Client: The target is an SRPBCC family protein: MTYAHTAQAIADVATSADVLFDYLDDQASLGSHMQKPSMMMLGGRMSYEFDEARGRTVGSVIRMRGNILGLVLSVEEVITERQPPRRKVWETRGRSNLLAIGAYRMGFEIIALGRAASRLRVFIDYDYPAAIAAKFLGPMFGPIYARWCVNRMANDATNAFEGSARS

The starting minibinder is: NHLPSNFRVYPSPQQAIFVADAAIITYLLRKAESGDGEIDEEEFEDVMDEAMDMYEDEMQEEMEEAAAEEEQ

Predicted starting complex, target first:
């Protein structure tokens, strides 16, 4: 453990561990579609670059870059653990240029509760940004983002499989 | 009628760190306009939800455009 802060969310999801892992593991399917200007970025652009493994092996690298109103954002992630259907972990590598948080390690764990039910834990361990310009933004917004992020991921998964027992 | 879950496969929240940074900018601009300098956690969370919903809508539109192009 090298990170000063942590957040997690736990939720039960109405699907098998295998299906839930596959849903969460697919990080590359939208990368080619995300290079157009975005209203969310106030007209700026985002790009996601995946290596040949496309986030599905340990050591796979994901590079993310973007801009908003001339501010350049960047981060590089590497997959550090992947054990289908139970666990996946990724971590920042190198220097990032972000406002809310600095270096982080994020991931999820899945425990099968039955053939159609799983328990999901989403976590993020993180530091505040080191850059002087973002030094005050991190303590102010970072903890809020971290809680929002893990809760949103867990809730999205729960909602995605709500009612799936009808299949 | 139920769509397969893969129709809505957006980047996970970890890929939306730029959503958070954009939300910070948007929130601070709104605070500067109102003249209220006090940070409100719930207000910021609402801005992040708005930004993420906007991002998801943009991605859904791109996925629909890509599917239509494959039919041609």

Consultant: All structures and changes in binding here are predictions, not measurements.

Client: What comes of changing the binder's isoleucine 39 to phenylalanine and methionine 54 to isoleucine?

Consultant: This variant is expected to be a stronger binder and becomes the parent. Ile39 touches only the target's Met140, whereas Phe39 also reaches Phe141 and Ile144. Position 54 stays against target Met39 and Met40. Wider coverage of a hydrophobic patch may explain the gain, though neither edit is tested alone.

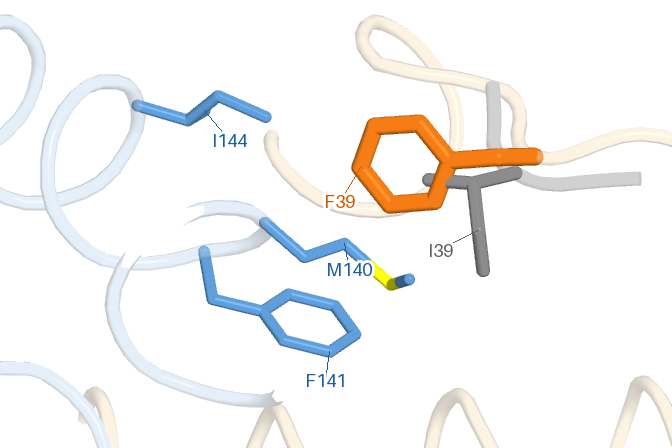
Isoleucine 39 to phenylalanine, with the old side chain gray, the new one orange, and target Met140, Phe141 and Ile144 blue. Throughout, dashed lines are the polar contacts of just the one model drawn; the text counts only contacts that most of the models share.

Client: And glutamine 14 to leucine with glutamate 56 to isoleucine?

Consultant: A stronger binder is expected, so both edits join the parent. Leu14 trades target Gln27 for Val75 and keeps Ile62, Met64 and Glu77, mostly nonpolar neighbors that suit leucine. Ile56 gives up a salt bridge to target Arg152 but removes a negative charge near Asp156. Either edit could be responsible.

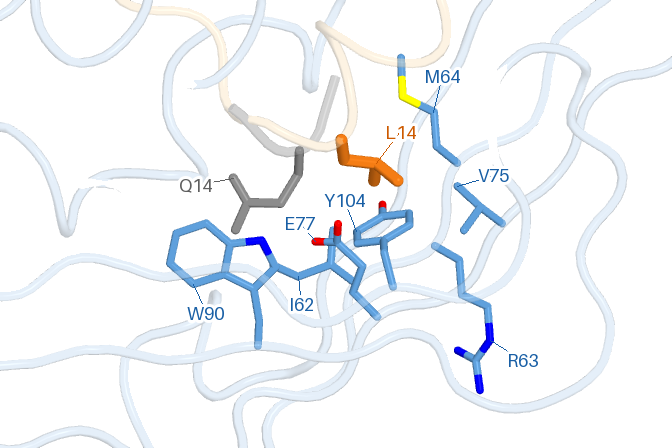
Glutamine 14 to leucine, among target Ile62, Met64, Val75 and Glu77.

Client: What about alanine 22 to phenylalanine?

Consultant: It is expected to be a much weaker binder, so the parent stays. Alanine touches target Met40, and the ring adds Met41, Leu42 and Ile68. Several contacts elsewhere disappear, suggesting that the bulk disturbs the fit despite its hydrophobic surroundings.

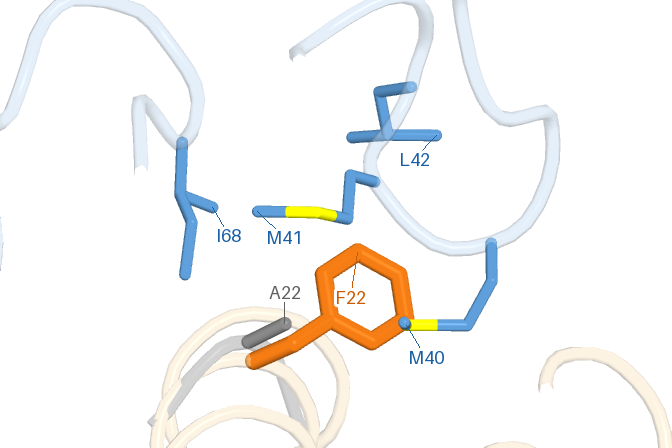
Alanine 22 to phenylalanine, with target Met40, Met41, Leu42 and Ile68.

Client: Valine 9 to methionine, plus leucine 14 to tyrosine?

Consultant: Predicted binding is about the same, and neither is kept. Position 9 meets target Leu30 either way. Tyr14 retains only target Ile62, losing Met64, Val75 and Glu77. The contacts don't explain why this costs so little.

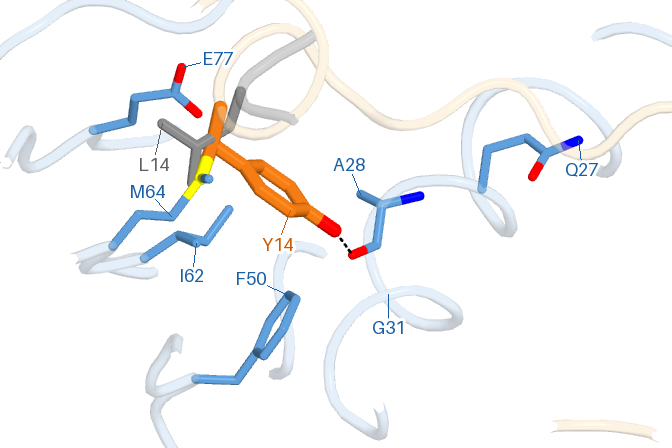
Leucine 14 to tyrosine, near target Ile62, Met64 and Glu77.

Client: How do aspartate 21 to methionine and methionine 59 to leucine fare?

Consultant: They give a binder of similar expected strength, leaving the parent in place. Met21 loses aspartate's hydrogen bonds to the backbone of target Leu99 and Ala100, but lies against both, which may compensate. Leu59 lets go of target Met34 and only grazes Leu30.

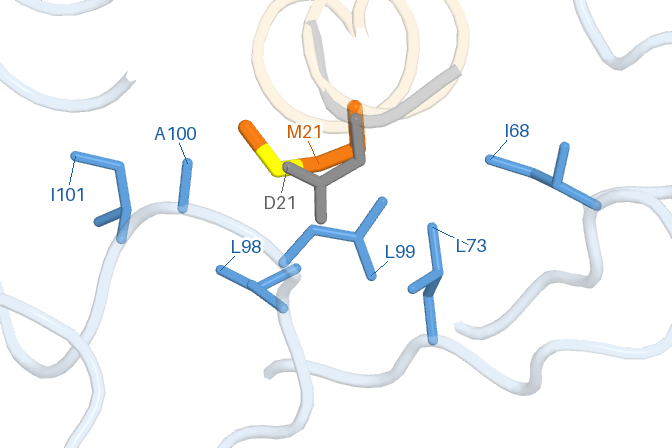
Aspartate 21 to methionine, beside target Leu73, Leu98, Leu99 and Ala100.

Client: Phenylalanine 18 to tyrosine?

Consultant: Little change in binding is expected, so Phe18 stays. Tyrosine hydrogen-bonds to the backbone of target Arg45 and Asn67 but leaves neighbors including Met64 and Leu98. The polar gains may simply balance the lost packing.

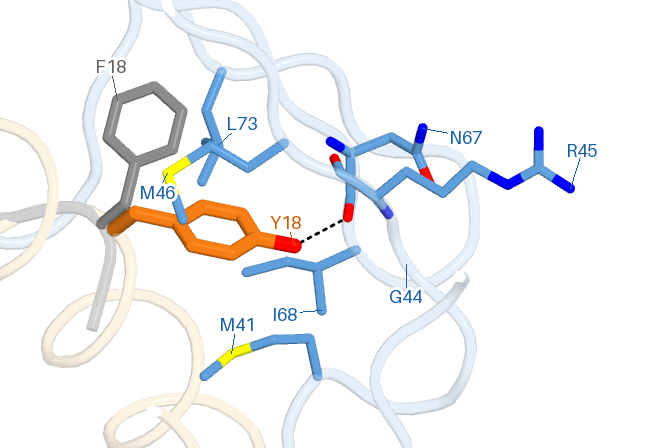
Phenylalanine 18 to tyrosine, with target Arg45, Met46, Asn67 and Leu73.

Client: What follows from isoleucine 24 to valine and alanine 68 to glutamate?

Consultant: The variant is expected to be a weaker binder and is dropped. The shorter valine keeps target Phe141 but no longer reaches Leu99 or Ala100. Position 68 has no lasting target contact in either form, so lost packing at 24 is the likelier cause.

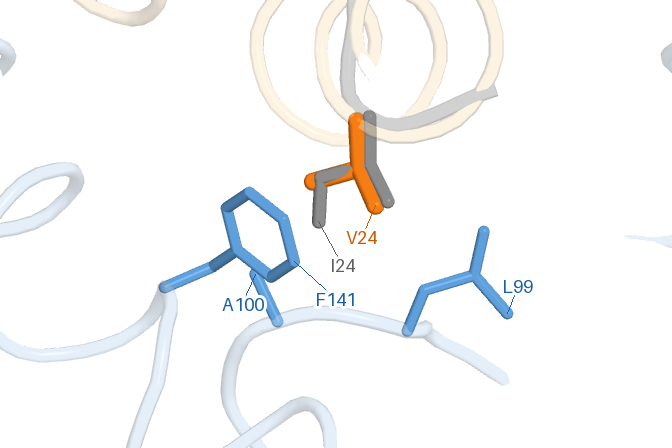
Isoleucine 24 to valine, near target Leu99, Ala100 and Phe141.

Client: And methionine 52 to aspartate?

Consultant: The prediction is a weaker binder, so Met52 remains. Methionine rests on target Trp148 and Arg152. Aspartate still touches Trp148 and forms a salt bridge with Arg152, but the binder's Asp49 loses its own bridge to that arginine. The edit seems to sacrifice nonpolar surface merely to move a charge pair.

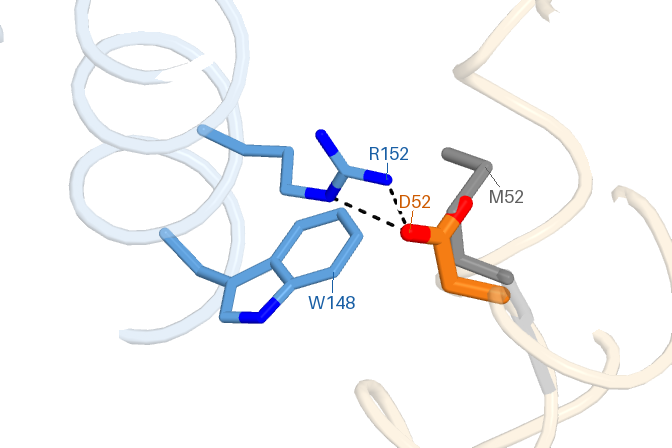
Methionine 52 to aspartate, beside target Trp148 and Arg152.

Client: Tyrosine 10 to isoleucine, with leucine 28 to tyrosine?

Consultant: Together they are expected to make a weaker binder, and neither is adopted. Ile10 keeps target Tyr23 and exchanges Met153 for Ala157. Tyr28 settles against target Phe141, which leucine only brushes. These contacts offer no clear cause.

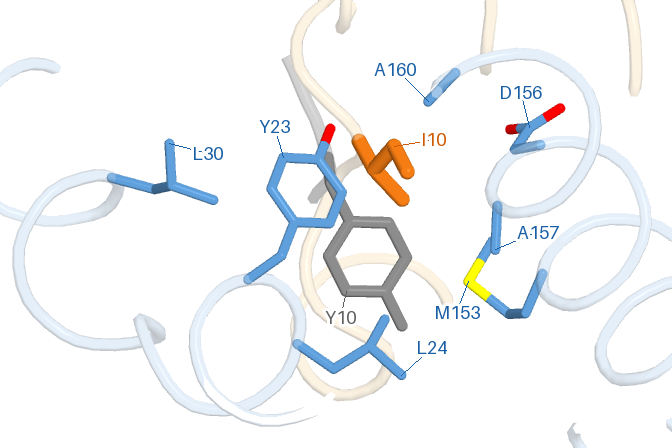
Tyrosine 10 to isoleucine, with target Tyr23, Met153 and Ala157.

Client: What about alanine 20 to valine and glutamate 45 to leucine?

Consultant: A weaker binder is expected, and the parent stands. Val20 adds target Ala100 to its Tyr145 contact, while Leu45 adds target Trp148 to Ile144. Crowding at 20 or the lost charge at 45 might outweigh the extra packing.

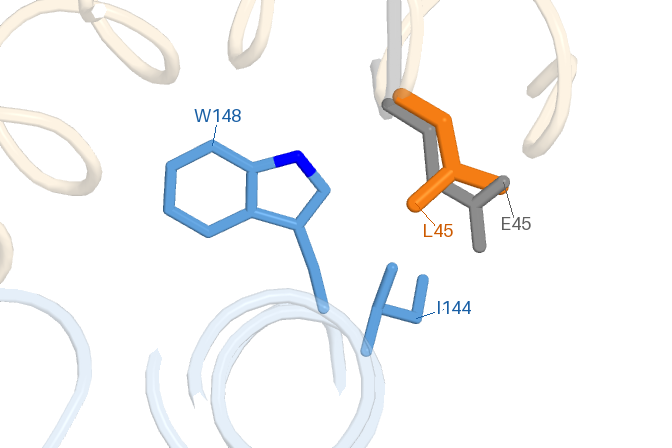
Glutamate 45 to leucine, near target Ile144 and Trp148.

Client: Glutamine 15 to tyrosine?

Consultant: Expected binding hardly moves, so Gln15 stays. The ring keeps target Tyr48 and swaps Met64 for Leu30, apparently an even trade.

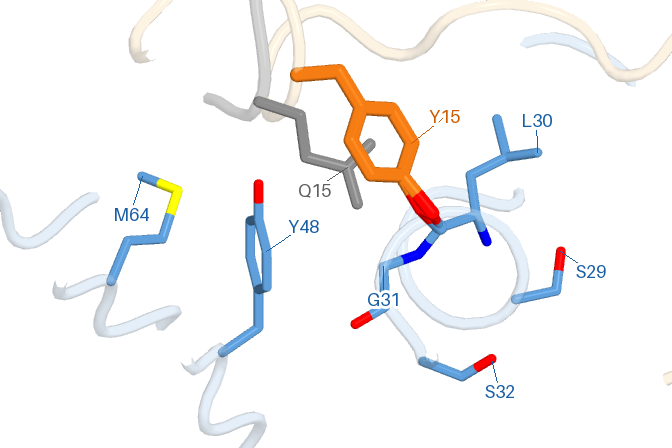
Glutamine 15 to tyrosine, among target Leu30, Tyr48 and Met64.

Client: And glutamate 65 to tryptophan?

Consultant: It is expected to bind about as well as the parent and is not kept. The salt bridge to target Lys36 vanishes, and tryptophan finds no stable partner, suggesting that this bridge contributes little.

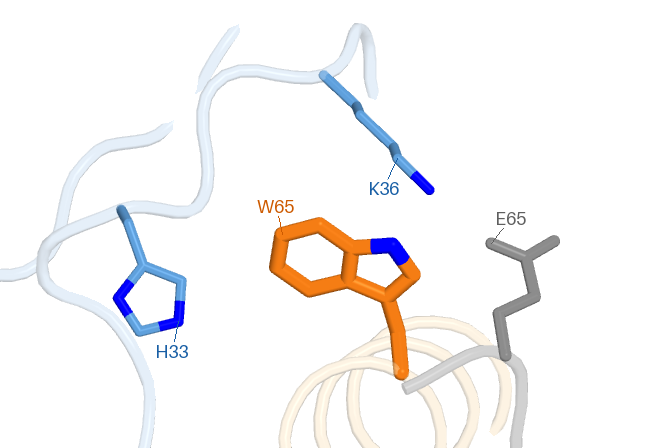
Glutamate 65 to tryptophan, with target His33 and Lys36.

Client: How about alanine 22 to tyrosine and tyrosine 27 to methionine?

Consultant: This variant is expected to be a far weaker binder and is discarded. Tyr22 adds target Leu42 to Met40, while Met27 loses tyrosine's contact with target Phe141. Both may hurt, but the resemblance to Phe22 suggests that position 22 tolerates rings poorly.

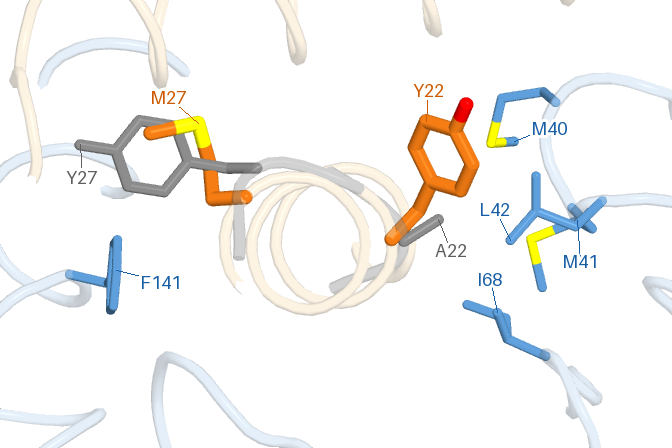
Alanine 22 to tyrosine and tyrosine 27 to methionine, with target Met40, Leu42 and Phe141.

Client: Phenylalanine 39 to leucine, plus glutamate 41 to lysine?

Consultant: The pair yields a weaker predicted binder, so neither carries forward. Leu39 holds target Met140 but loses Phe141 and Ile144. Lys41 still touches target Ile144, but its positive charge cannot pair with Arg147 as glutamate does. Either loss could matter.

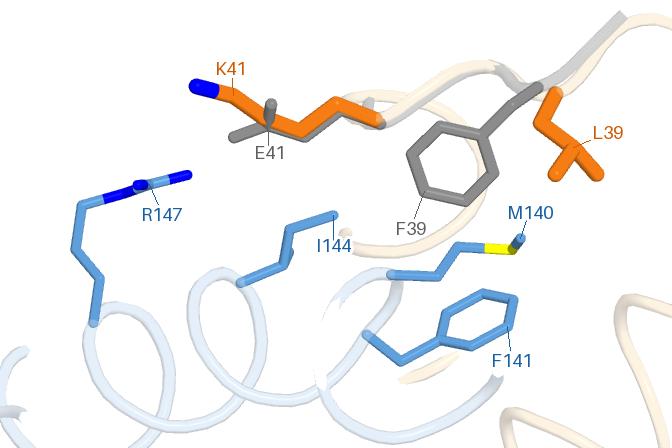
Phenylalanine 39 to leucine and glutamate 41 to lysine, with target Met140, Phe141, Ile144 and Arg147.

Client: What happens with phenylalanine 44 to histidine and glutamate 58 to arginine?

Consultant: A much weaker binder is expected, and the parent is retained. His44 keeps target Phe141 and Ile144 but offers them a more polar ring. Arg58 loses glutamate's hydrogen bonds to target Ser38 and the Met39 backbone, probably because its side chain cannot act as an acceptor. The two effects can't be separated.

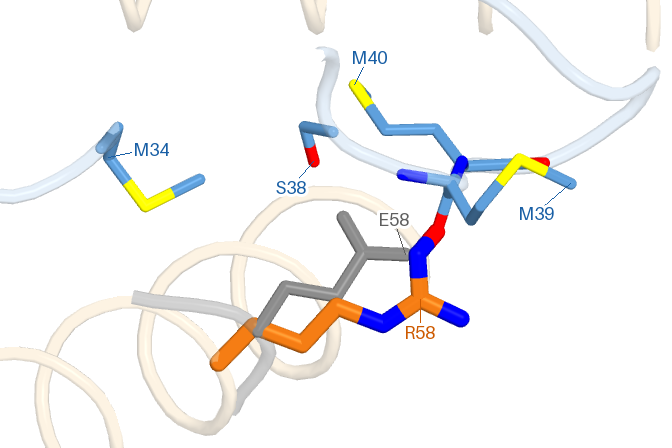
Glutamate 58 to arginine, near target Ser38, Met39 and Met40.

Client: Tyrosine 55 to leucine?

Consultant: Predicted strength is roughly unchanged, and Tyr55 stays. Leucine keeps target Met40 but loses Met34 and Met46, so the ring's extra reach appears dispensable.

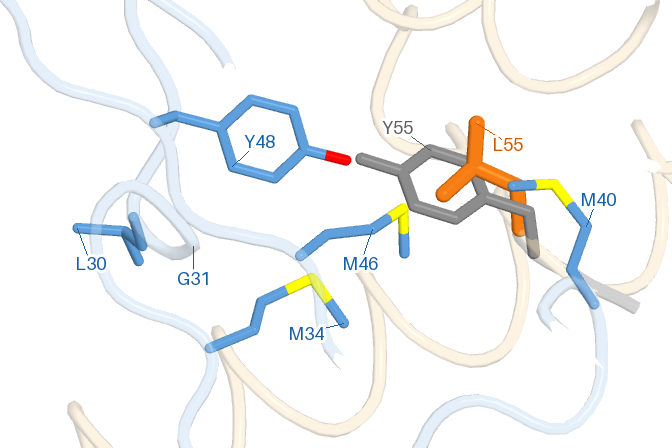
Tyrosine 55 to leucine, among target Met34, Met40 and Met46.

Client: And tyrosine 10 to phenylalanine with aspartate 21 to threonine?

Consultant: That is expected to be a much weaker binder, so both are dropped. Phe10 preserves contact with target Tyr23 and Met153. Thr21 gains target Ile68 but loses Leu98 and the backbone hydrogen bonds to Leu99 and Ala100. The Met21 variant tolerates losing those bonds, so perhaps threonine is too short to compensate, or the binder's Tyr10 hydroxyl matters.

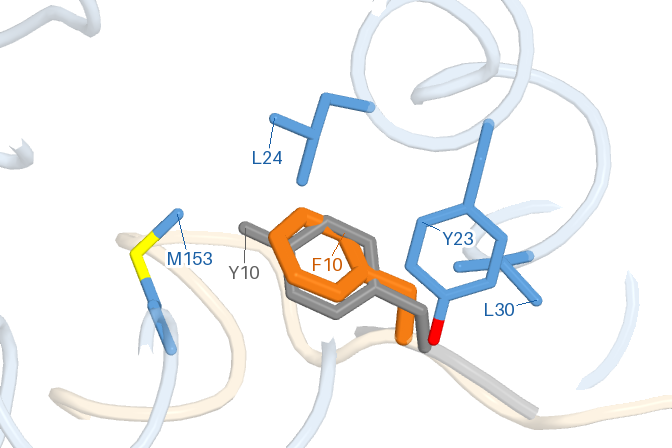
Tyrosine 10 to phenylalanine, beside target Tyr23 and Met153.

Client: Aspartate 49 to histidine, plus methionine 52 to glycine?

Consultant: The expectation is a far weaker binder, leaving the parent unchanged. Asp49 hydrogen-bonds to target Trp148 and pairs with Arg152, while Met52 lies against both. Their replacements scarcely reach either, and glycine may also destabilize the binder's second helix.

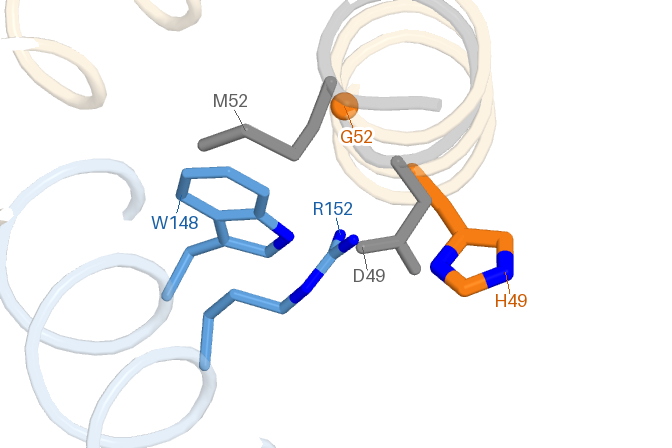
Aspartate 49 to histidine and methionine 52 to glycine, with target Trp148 and Arg152.

Client: What about alanine 16 to isoleucine?

Consultant: It is expected to be a stronger binder and becomes the parent. Alanine only skims target Tyr145, Trp148 and Cys149, whereas isoleucine nestles against Trp148, Cys149, Arg152 and Met153. It probably fills spare room beside this target helix, outweighing contacts lost by the binder's neighboring Ile17.

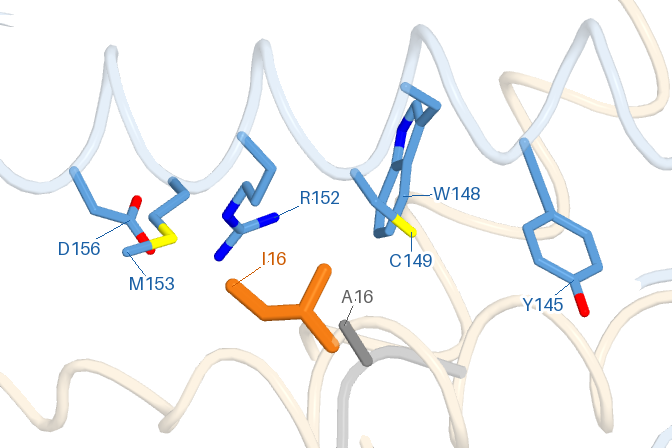
Alanine 16 to isoleucine, among target Trp148, Cys149, Arg152 and Met153.

Client: Which design is best overall?

Consultant: The one combining Leu14, Ile16, Phe39, Ile54 and Ile56, expected to be a much stronger binder than the starting design: NHLPSNFRVYPSPLQIIFVADAAIITYLLRKAESGDGEFDEEEFEDVMDEAMDIYIDEMQEEMEEAAAEEEQ

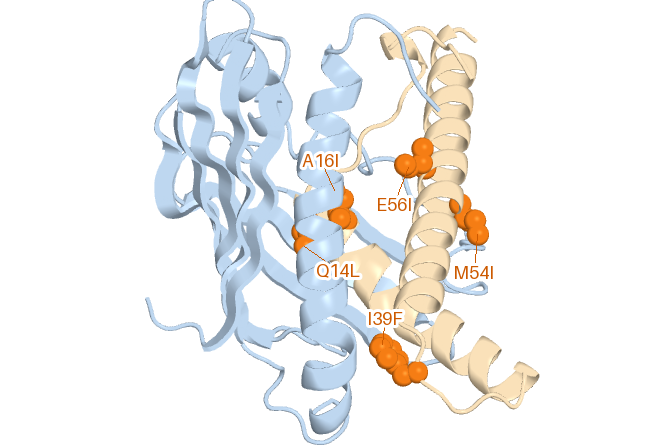
The final complex, with the target pale blue, the binder pale orange and the changed side chains as orange spheres.

Client: So what does this target want from a binder?

Consultant: The predictions favor hydrophobic side chains sized to their sites. The clearest case is the binder's Ile16, against target Trp148 and Met153. Paired edits also support Leu14 near target Val75, Ile24 reaching target Leu99, and Phe39 and Phe44 over target Phe141 and Ile144. Binder position 18 accepts phenylalanine or tyrosine, while 52 favors methionine over aspartate.

Around that packing, the predictions favor keeping the binder's acidic Glu41, Asp49 and Glu58, facing target Arg147, Trp148 and Ser38 respectively, although that evidence also comes from paired edits. Binder position 21 seems to need either aspartate's hydrogen bonds or methionine's reach, while 15, 55 and 65 are more forgiving. The models argue against aromatic rings at 22, and against assuming that an added contact or salt bridge means stronger binding.